Our target was a DUF3006 domain-containing protein from Bacillota: MGKYGWDSKIGDLLADERCVAVFKEILPAALESPLLKLVKGKPVGVVLDSQKKIPQEKRDALKAALEAIE

Our starting binder was an antibody Fv: VH: QVQLVQSGAEVKKPGASVKVSCKASGYDFTLYDINWMRQAPGQGLEWMGWIKPSSGQTKYADKFQGRVTFTLDTSISTAYMELSRLRSDDTAVYYCARAAIFTDELRYWGQGTLVTVSS VL: DVVMTQSPLSLPVTLGQPASISCRSSQSLVDSDGDNYLHWYLQKPGQSPQLLIYKASTRFSGVPDRFSGSGSGTDFTLKISRVEAEDVGVYYCMQSLQLIYTFGQGTKLEIK

This is the structural model for those sequences.
Amino acid sequence: MGKYGWDSKIGDLLADERCVAVFKEILPAALESPLLKLVKGKPVGVVLDSQKKIPQEKRDALKAALEAIE
Amino acid sequence: QVQLVQSGAEVKKPGASVKVSCKASGYDFTLYDINWMRQAPGQGLEWMGWIKPSSGQTKYADKFQGRVTFTLDTSISTAYMELSRLRSDDTAVYYCARAAIFTDELRYWGQGTLVTVSS
Amino acid sequence: DVVMTQSPLSLPVTLGQPASISCRSSQSLVDSDGDNYLHWYLQKPGQSPQLLIYKASTRFSGVPDRFSGSGSGTDFTLKISRVEAEDVGVYYCMQSLQLIYTFGQGTKLEIK
Repeated sequence: MGKYGWDSKIGDLLADERCVAVFKEILPAALESPLLKLVKGKPVGVVLDSQKKIPQEKRDALKAALEAIE
Repeated sequence: QVQLVQSGAEVKKPGASVKVSCKASGYDFTLYDINWMRQAPGQGLEWMGWIKPSSGQTKYADKFQGRVTFTLDTSISTAYMELSRLRSDDTAVYYCARAAIFTDELRYWGQGTLVTVSS
Repeated sequence: DVVMTQSPLSLPVTLGQPASISCRSSQSLVDSDGDNYLHWYLQKPGQSPQLLIYKASTRFSGVPDRFSGSGSGTDFTLKISRVEAEDVGVYYCMQSLQLIYTFGQGTKLEIK
């Protein structure tokens, strides 16, 4: 059972440096967004699945990498 | 592993300036803010301000506004703190520390740099 | 500025006994998402400060589970369930909610 999933809050994910590294590799632009703090209390899946410009391949890769963190 | 290594101790006369360096390693320097603190002998910790490596934006504590400047050299992952017009009560150990994203707790600290200001 | 007031300022403790340190802030430290911007540090003799607890109650990586934090808003407590010799040093609370971050005065923990 992994520690994180698509329903994890963004703030909880980014408190774990292993998750920050995954974001940096797969979606680095998300880490640079000035809107990031406004969504820290929301599930990552809710935020990213609403962003139609993010390719499904990247969202799937990020989800899998986050779920692999124990 | 995350490491912050500061420059060595300094002895200065009143009226001079000092510049302390803080070299970061083990992480992407641009992701996390660098904070500066000081601690006078036998006293508590005092926050001086922060700098964002992603943008160069700074915030200074009111007490130091006008005397302190934070700068960066991102090519060598190094932050700098310069304090001008030194007084004897600026004698302290100066620390850099890396803040976490959002809640800004200071997770990793440098070893400290003693600055002694004496006439 | 947010004033952070620690008590006690000096805390002599017998090895193996519990210890408790209070930190009170002049303003609420909770944000709109319910996160408390209150953090605890230990500075052991001759060392840099090290993070113990962040967001009032979350232990930082590698911190023993005998350390716990509690509280919300303006009143916070750090507890050590059984004090060990390596716990000697000065404990600081710090707030990071407001633009100007502030520390408490410190609590010096000593073995008596």

The site was largely helical, with a hydrophobic patch that included target Leu14 and Leu36 and charged residues nearby. Antibody residues carry H: or L: for the heavy or light chain, unprefixed residues belong to the target, and numbering is sequential along each chain.

At the start, H:Phe102 of CDR-H3 lay against the patch. From the same loop, H:Arg98 made a salt bridge with Glu17, H:Tyr108 hydrogen-bonded to that glutamate, and H:Arg107 bonded to the Ala15 backbone. H:Asp28 paired with Lys24, while L:Asp31, L:Asp33 and L:Asp35 gathered around Lys40.

All structures and binding changes here came from a computational model judging predicted interfaces, not from measurement. Each mutant was compared with its parent, the best design up to that point.

We began in CDR-H3 with H:p.Phe102Val, which was predicted to be harmless but no help. The phenylalanine had touched Ile10, Gly11, Leu14, Leu36, Lys37 and Lys40, whereas valine reached only Leu36 and Lys40. L:Asp35 also lost its salt bridge. In exchange, H:Ile101 met Leu14, H:Asp104 paired with Lys37, and L:Tyr37 hydrogen-bonded to Lys40. Gains and losses apparently balanced, and we kept the parent.

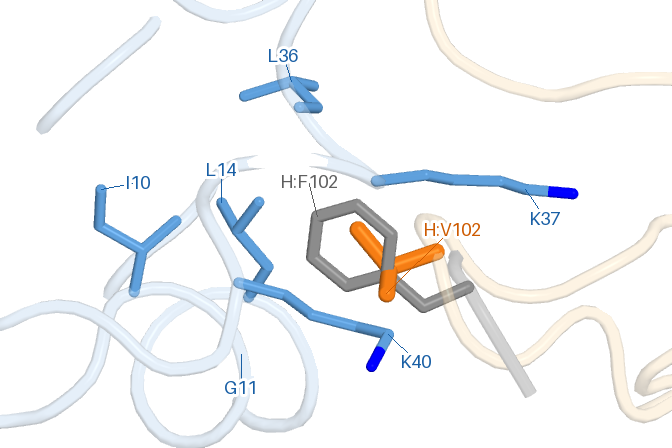
H:p.Phe102Val is shown with the old side chain gray, the new one orange, and target Ile10, Gly11, Leu14, Leu36, Lys37 and Lys40 blue. Each close-up shows one of several predicted models, with close polar atoms joined by dashes; the discussion ignores those that don't recur across predictions.

L:p.Tyr37Arg, in CDR-L1, gave a far poorer predicted binder and was dropped. The tyrosine had just grazed Lys37 and Lys40, and the mutant could not be placed reliably on the target. A positive charge beside two lysines may have been repelled.

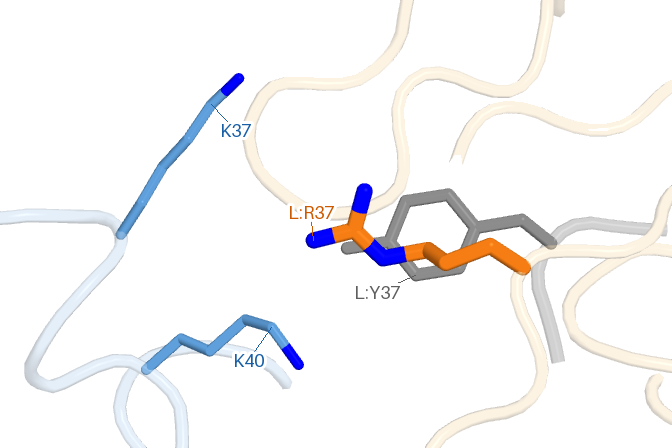
L:p.Tyr37Arg is shown beside target Lys37 and Lys40.

In CDR-H1, H:p.Leu31Phe was predicted to destabilize the complex severely, so the parent stayed. The leucine had made only glancing contact with target Val20 and Leu31. With phenylalanine there was no trustworthy structure to inspect, though a large, rigid ring may have been too much for this spot.

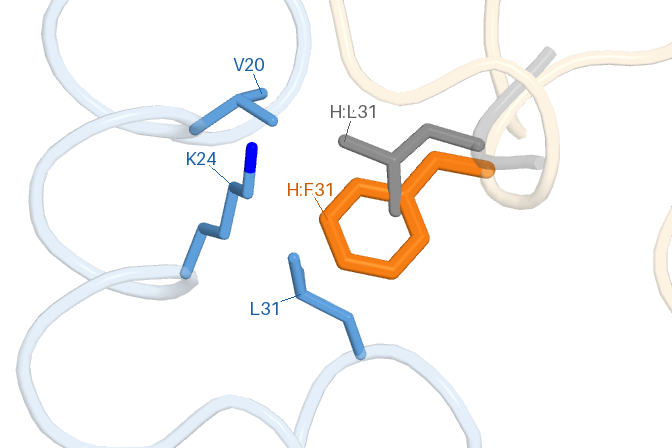
H:p.Leu31Phe appears with target Val20, Lys24 and Leu31.

At the same position, H:p.Leu31Thr was predicted to be helpful. Threonine itself only brushed target Val20, Lys24 and Leu31, but other residues gained contacts: H:Thr30 hydrogen-bonded to Lys24, H:Tyr32 settled against Val20, and H:Ile101 against Leu14. The smaller side chain probably let the surrounding residues approach more closely. This mutant became the parent.

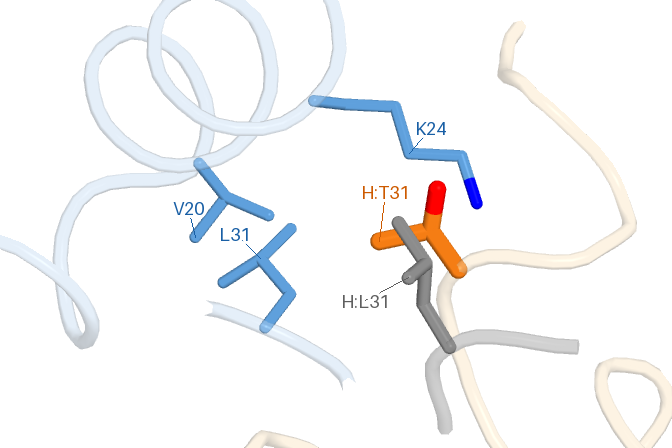
H:p.Leu31Thr appears with target Val20, Lys24 and Leu31.

The next mutant combined H:p.Asp28Gln, H:p.Arg107Ile and L:p.Tyr37Glu, and it was a much poorer predicted binder. In the parent, H:Asp28 rested against Lys24, H:Arg107 held both the Ala15 backbone and the Glu17 carboxylate, and L:Tyr37 lay along Lys37 and hydrogen-bonded to it. The mutant had no dependable binding arrangement. With three parts of the interface altered at once, no single mutation could be blamed, and none was kept.

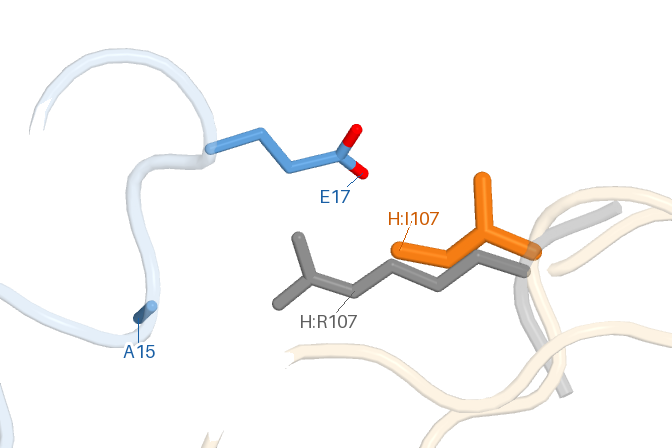
H:p.Arg107Ile is shown near target Ala15 and Glu17, with the mutant superimposed on the parent's pose.

H:p.Phe102His was predicted to be very harmful and was set aside. Histidine gained a hydrogen bond to the Gly11 backbone and still touched Gly11, Leu14 and Lys40, but it gave up Ile10, Leu36 and Lys37. The salt bridge from L:Asp33 to Lys40 went too. A polar ring seemed a poor match for this greasy surface, even with a new hydrogen bond.

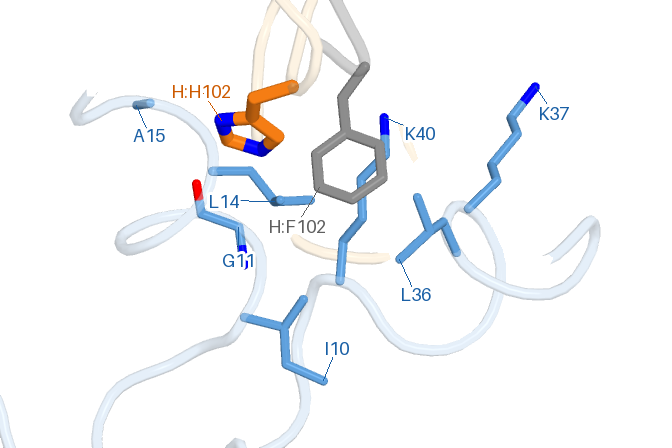
H:p.Phe102His is drawn among target Ile10, Gly11, Leu14, Ala15, Leu36, Lys37 and Lys40.

A charge reversal in CDR-H3, H:p.Arg107Glu, was predicted to destabilize the complex greatly, and the parent stood. Arginine had donated a hydrogen bond to the Ala15 backbone and paired with Glu17. A charged glutamate could do neither and would probably repel Glu17, although no reliable structure emerged to show this.

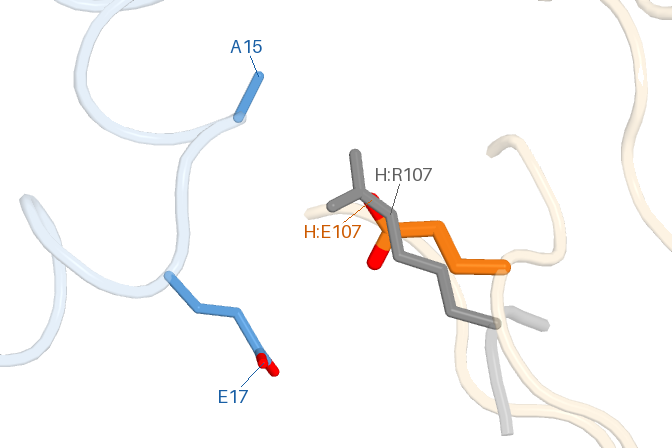
H:p.Arg107Glu is shown facing target Ala15 and Glu17.

Together, H:p.Thr31Ser, L:p.Asp31Gln and L:p.Tyr54Gln made a far poorer predicted binder, which we left behind. H:Thr31 had touched the target only lightly, and the framework residue L:Tyr54 had skimmed Ala15, while L:Asp31 had formed a salt bridge with Lys40. Losing that charge was one plausible cause. However, the mutant's position on the target was uncertain, and the three mutations were not tested separately.

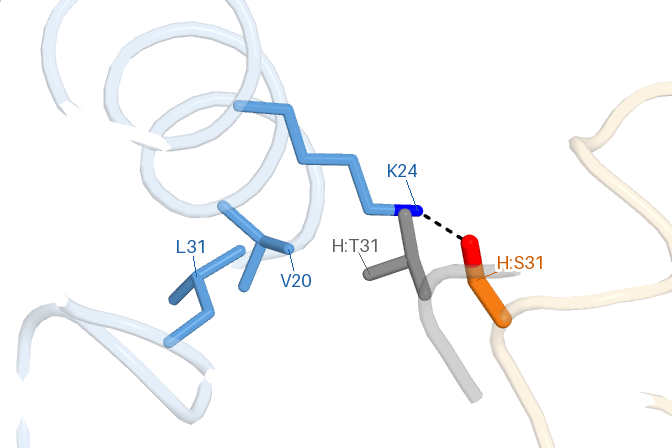
H:p.Thr31Ser is drawn with target Val20, Lys24 and Leu31.

H:p.Phe102Val then came up again, now alongside H:Thr31, and this time it was predicted to stabilize the complex. Valine retained Leu36, Lys37 and Lys40, presumably using the lysines' hydrocarbon stems, and let go of Ile10, Gly11 and Leu14. Why did the same mutation fare differently? This parent already had H:Ile101 against Leu14, perhaps making the large ring dispensable, and this time no salt bridge was lost. The value of a mutation evidently depended on its background. We carried the valine forward.

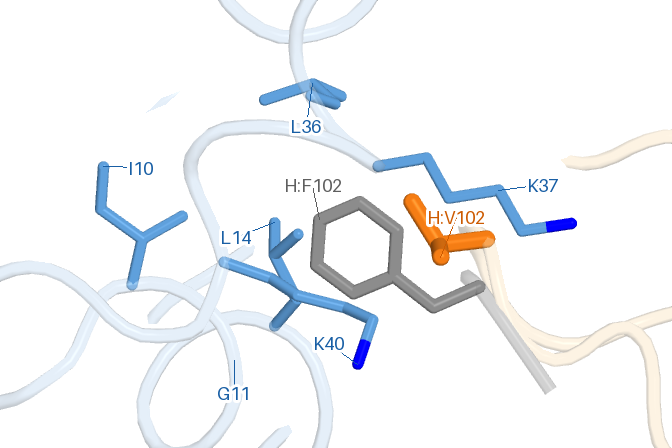
H:p.Phe102Val is shown among target Ile10, Gly11, Leu14, Leu36, Lys37 and Lys40.

In CDR-H2, H:p.Ser54Lys was predicted to be strongly harmful and was not retained. Serine had hydrogen-bonded to Glu32, and lysine lay against that residue and formed a salt bridge. Further bridges joined H:Asp28 to Lys24 and H:Asp104 to Lys37, and L:Tyr37 bonded to Lys40. Yet H:Thr30 lost its bond to Lys24, H:Tyr32 came off Val20, and H:Val102 came off Lys37. The long side chain may have shifted the binder, trading close fit for charge pairs that were worth less.

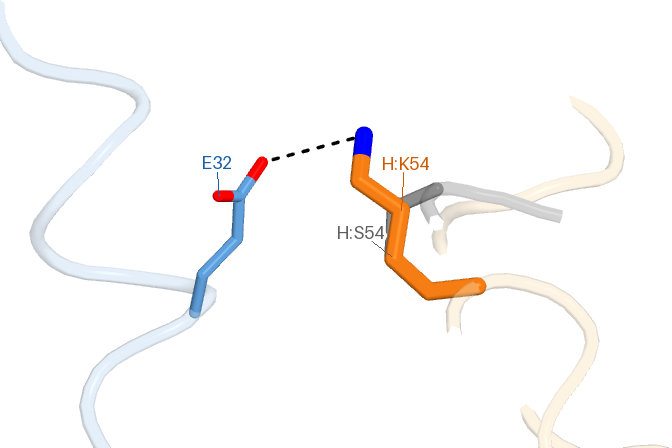
H:p.Ser54Lys appears next to target Glu32.

A much poorer predicted binder came from H:p.Tyr32Leu in CDR-H1, so the parent was unchanged. The tyrosine had rested on Val20, and the leucine mutant found no convincing placement. Hydrophobicity alone seemed insufficient here, and the ring's reach or flat shape may have mattered.

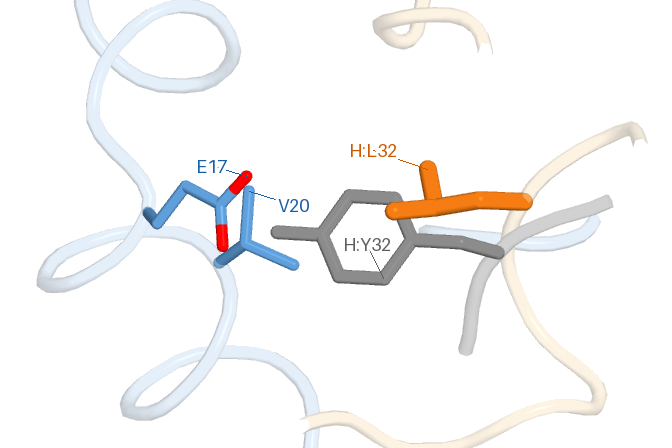
H:p.Tyr32Leu is shown with target Glu17 and Val20.

H:p.Val102Leu was predicted to be neutral. Leucine kept the contacts with Leu36, Lys37 and Lys40 and added Leu14. That extra reach brought no clear benefit, possibly because H:Ile101 already covered Leu14. Either aliphatic side chain suited the position, and valine stayed.

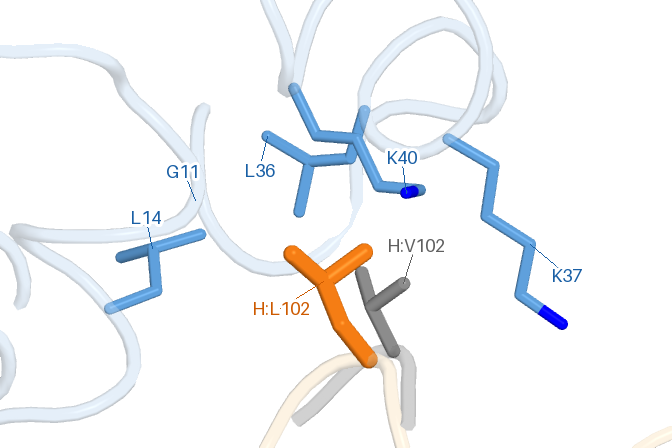
H:p.Val102Leu is drawn among target Gly11, Leu14, Leu36, Lys37 and Lys40.

With H:p.Arg107Phe, the prediction was a heavily destabilized complex, and we kept the arginine. No dependable pose was found. Phenylalanine offered bulk, but neither a donor for the Ala15 backbone nor a charge for Glu17, which suggested that those polar interactions were what counted.

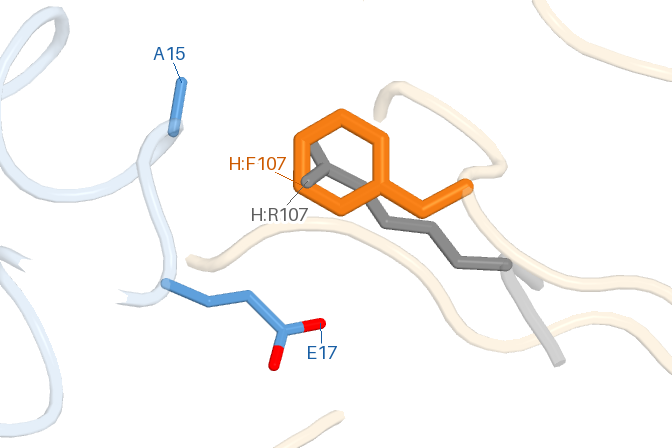
H:p.Arg107Phe appears beside target Ala15 and Glu17.

L:p.Tyr37Pro was predicted to be harmful and was discarded. The tyrosine's light touch on Lys37 and Lys40 gave way to no consistent contact, and a new salt bridge between H:Asp104 and Lys37 did not compensate. The ring may have helped support this edge of the interface, or proline may have disturbed the CDR-L1 backbone.

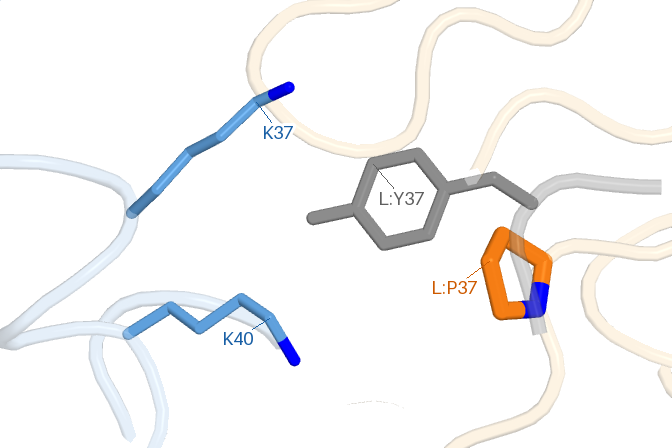
L:p.Tyr37Pro is shown near target Lys37 and Lys40.

H:p.Ser54His was neither a better nor a poorer predicted binder, so serine remained. Histidine leaned against Glu32 in place of the serine's hydrogen bond. That particular bond therefore looked replaceable, at least when the rest of the interface stayed intact.

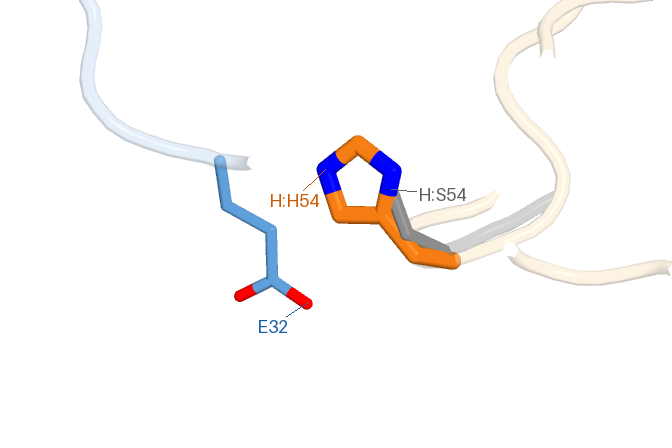
H:p.Ser54His is drawn next to target Glu32.

Three light-chain mutations, L:p.Thr58Ile, L:p.Leu97Phe and L:p.Ile100Pro, were jointly predicted to be helpful. Position L:58 in CDR-L2 and position L:100 in CDR-L3 had no lasting contact with the target before or after. Position L:97, also in CDR-L3, only grazed Lys37 with either side chain. The contacts did not explain the gain, and no one mutation could be credited. All three passed into the new parent.

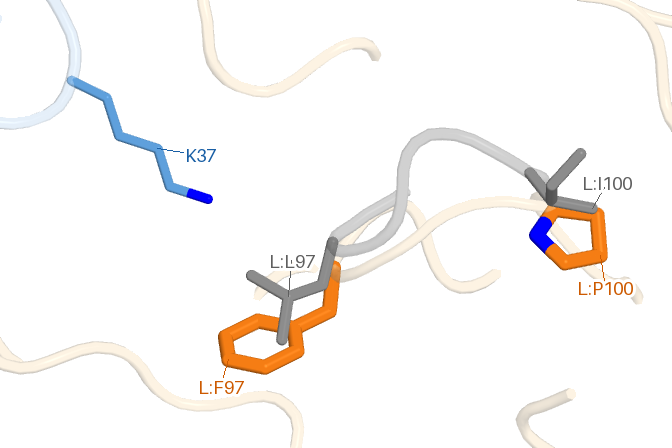
L:p.Leu97Phe and L:p.Ile100Pro are shown with target Lys37.

H:p.Arg107Tyr yielded a far poorer predicted binder and was dropped. Tyrosine scarcely reached Glu17, both the salt bridge and the bond to the Ala15 backbone disappeared, and neighbouring H:Tyr108 no longer pressed against Glu17. A hydroxyl was apparently no substitute for arginine's charged guanidinium group.

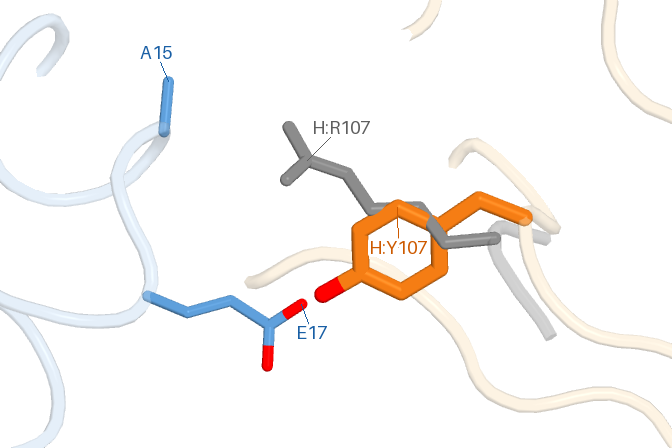
H:p.Arg107Tyr is drawn with target Ala15 and Glu17.

In CDR-L1, L:p.Asp33Thr was predicted to be harmless, with no gain to displace the parent. The salt bridge to Lys40 became a hydrogen bond and a close contact with the same lysine. L:Asp31 and L:Asp35 probably supplied enough negative charge to allow this.

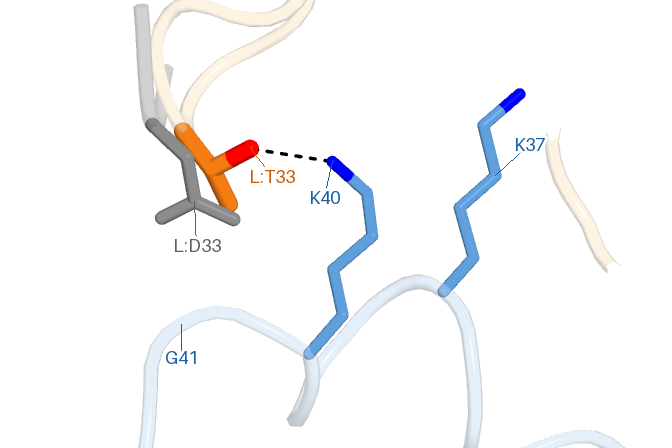
L:p.Asp33Thr appears beside target Lys37, Lys40 and Gly41.

The best design overall thus carried H:p.Leu31Thr, H:p.Phe102Val, L:p.Thr58Ile, L:p.Leu97Phe and L:p.Ile100Pro. It was a far better predicted binder than the start, and its interface was modelled with confidence.

Its sequence was: VH: QVQLVQSGAEVKKPGASVKVSCKASGYDFTTYDINWMRQAPGQGLEWMGWIKPSSGQTKYADKFQGRVTFTLDTSISTAYMELSRLRSDDTAVYYCARAAIVTDELRYWGQGTLVTVSS VL: DVVMTQSPLSLPVTLGQPASISCRSSQSLVDSDGDNYLHWYLQKPGQSPQLLIYKASIRFSGVPDRFSGSGSGTDFTLKISRVEAEDVGVYYCMQSFQLPYTFGQGTKLEIK

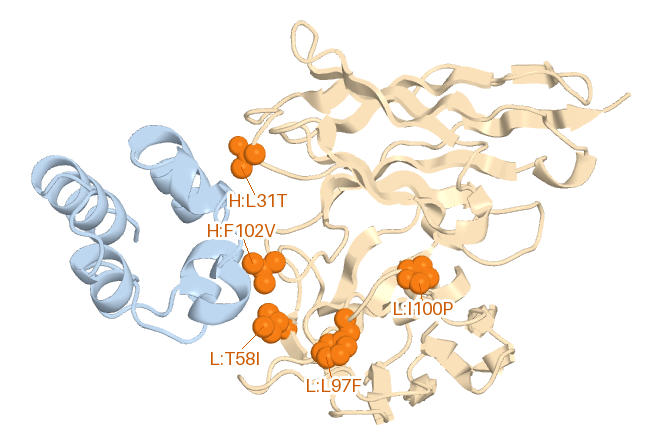
The whole final complex is shown with the target pale blue, the binder pale orange, and side chains that differ from the start as orange spheres.

So what did this target want from a binder? The predictions favored a hydrophobic centre with complementary charges around it. In the centre, H:Ile101 covered Leu14 and Val20, the H:Tyr32 ring lay on Val20, and valine or leucine at H:102 met Leu36, Lys37 and Lys40. Target Glu17 was held by H:Arg98, H:Tyr108 and H:Arg107, which also bonded to the Ala15 backbone and accepted none of the replacements tried. Target Lys40 was met by the CDR-L1 aspartates, of which L:Asp33 could give way to threonine.

At the edges, the predictions favored threonine at H:31, serine or histidine at H:54, and tyrosine at L:37, along with L:Ile58, L:Phe97 and L:Pro100 as a set. They argued against phenylalanine at H:31, leucine at H:32, lysine at H:54, histidine at H:102, and arginine or proline at L:37. An added salt bridge or hydrogen bond did not improve predicted binding when it came at the cost of close packing.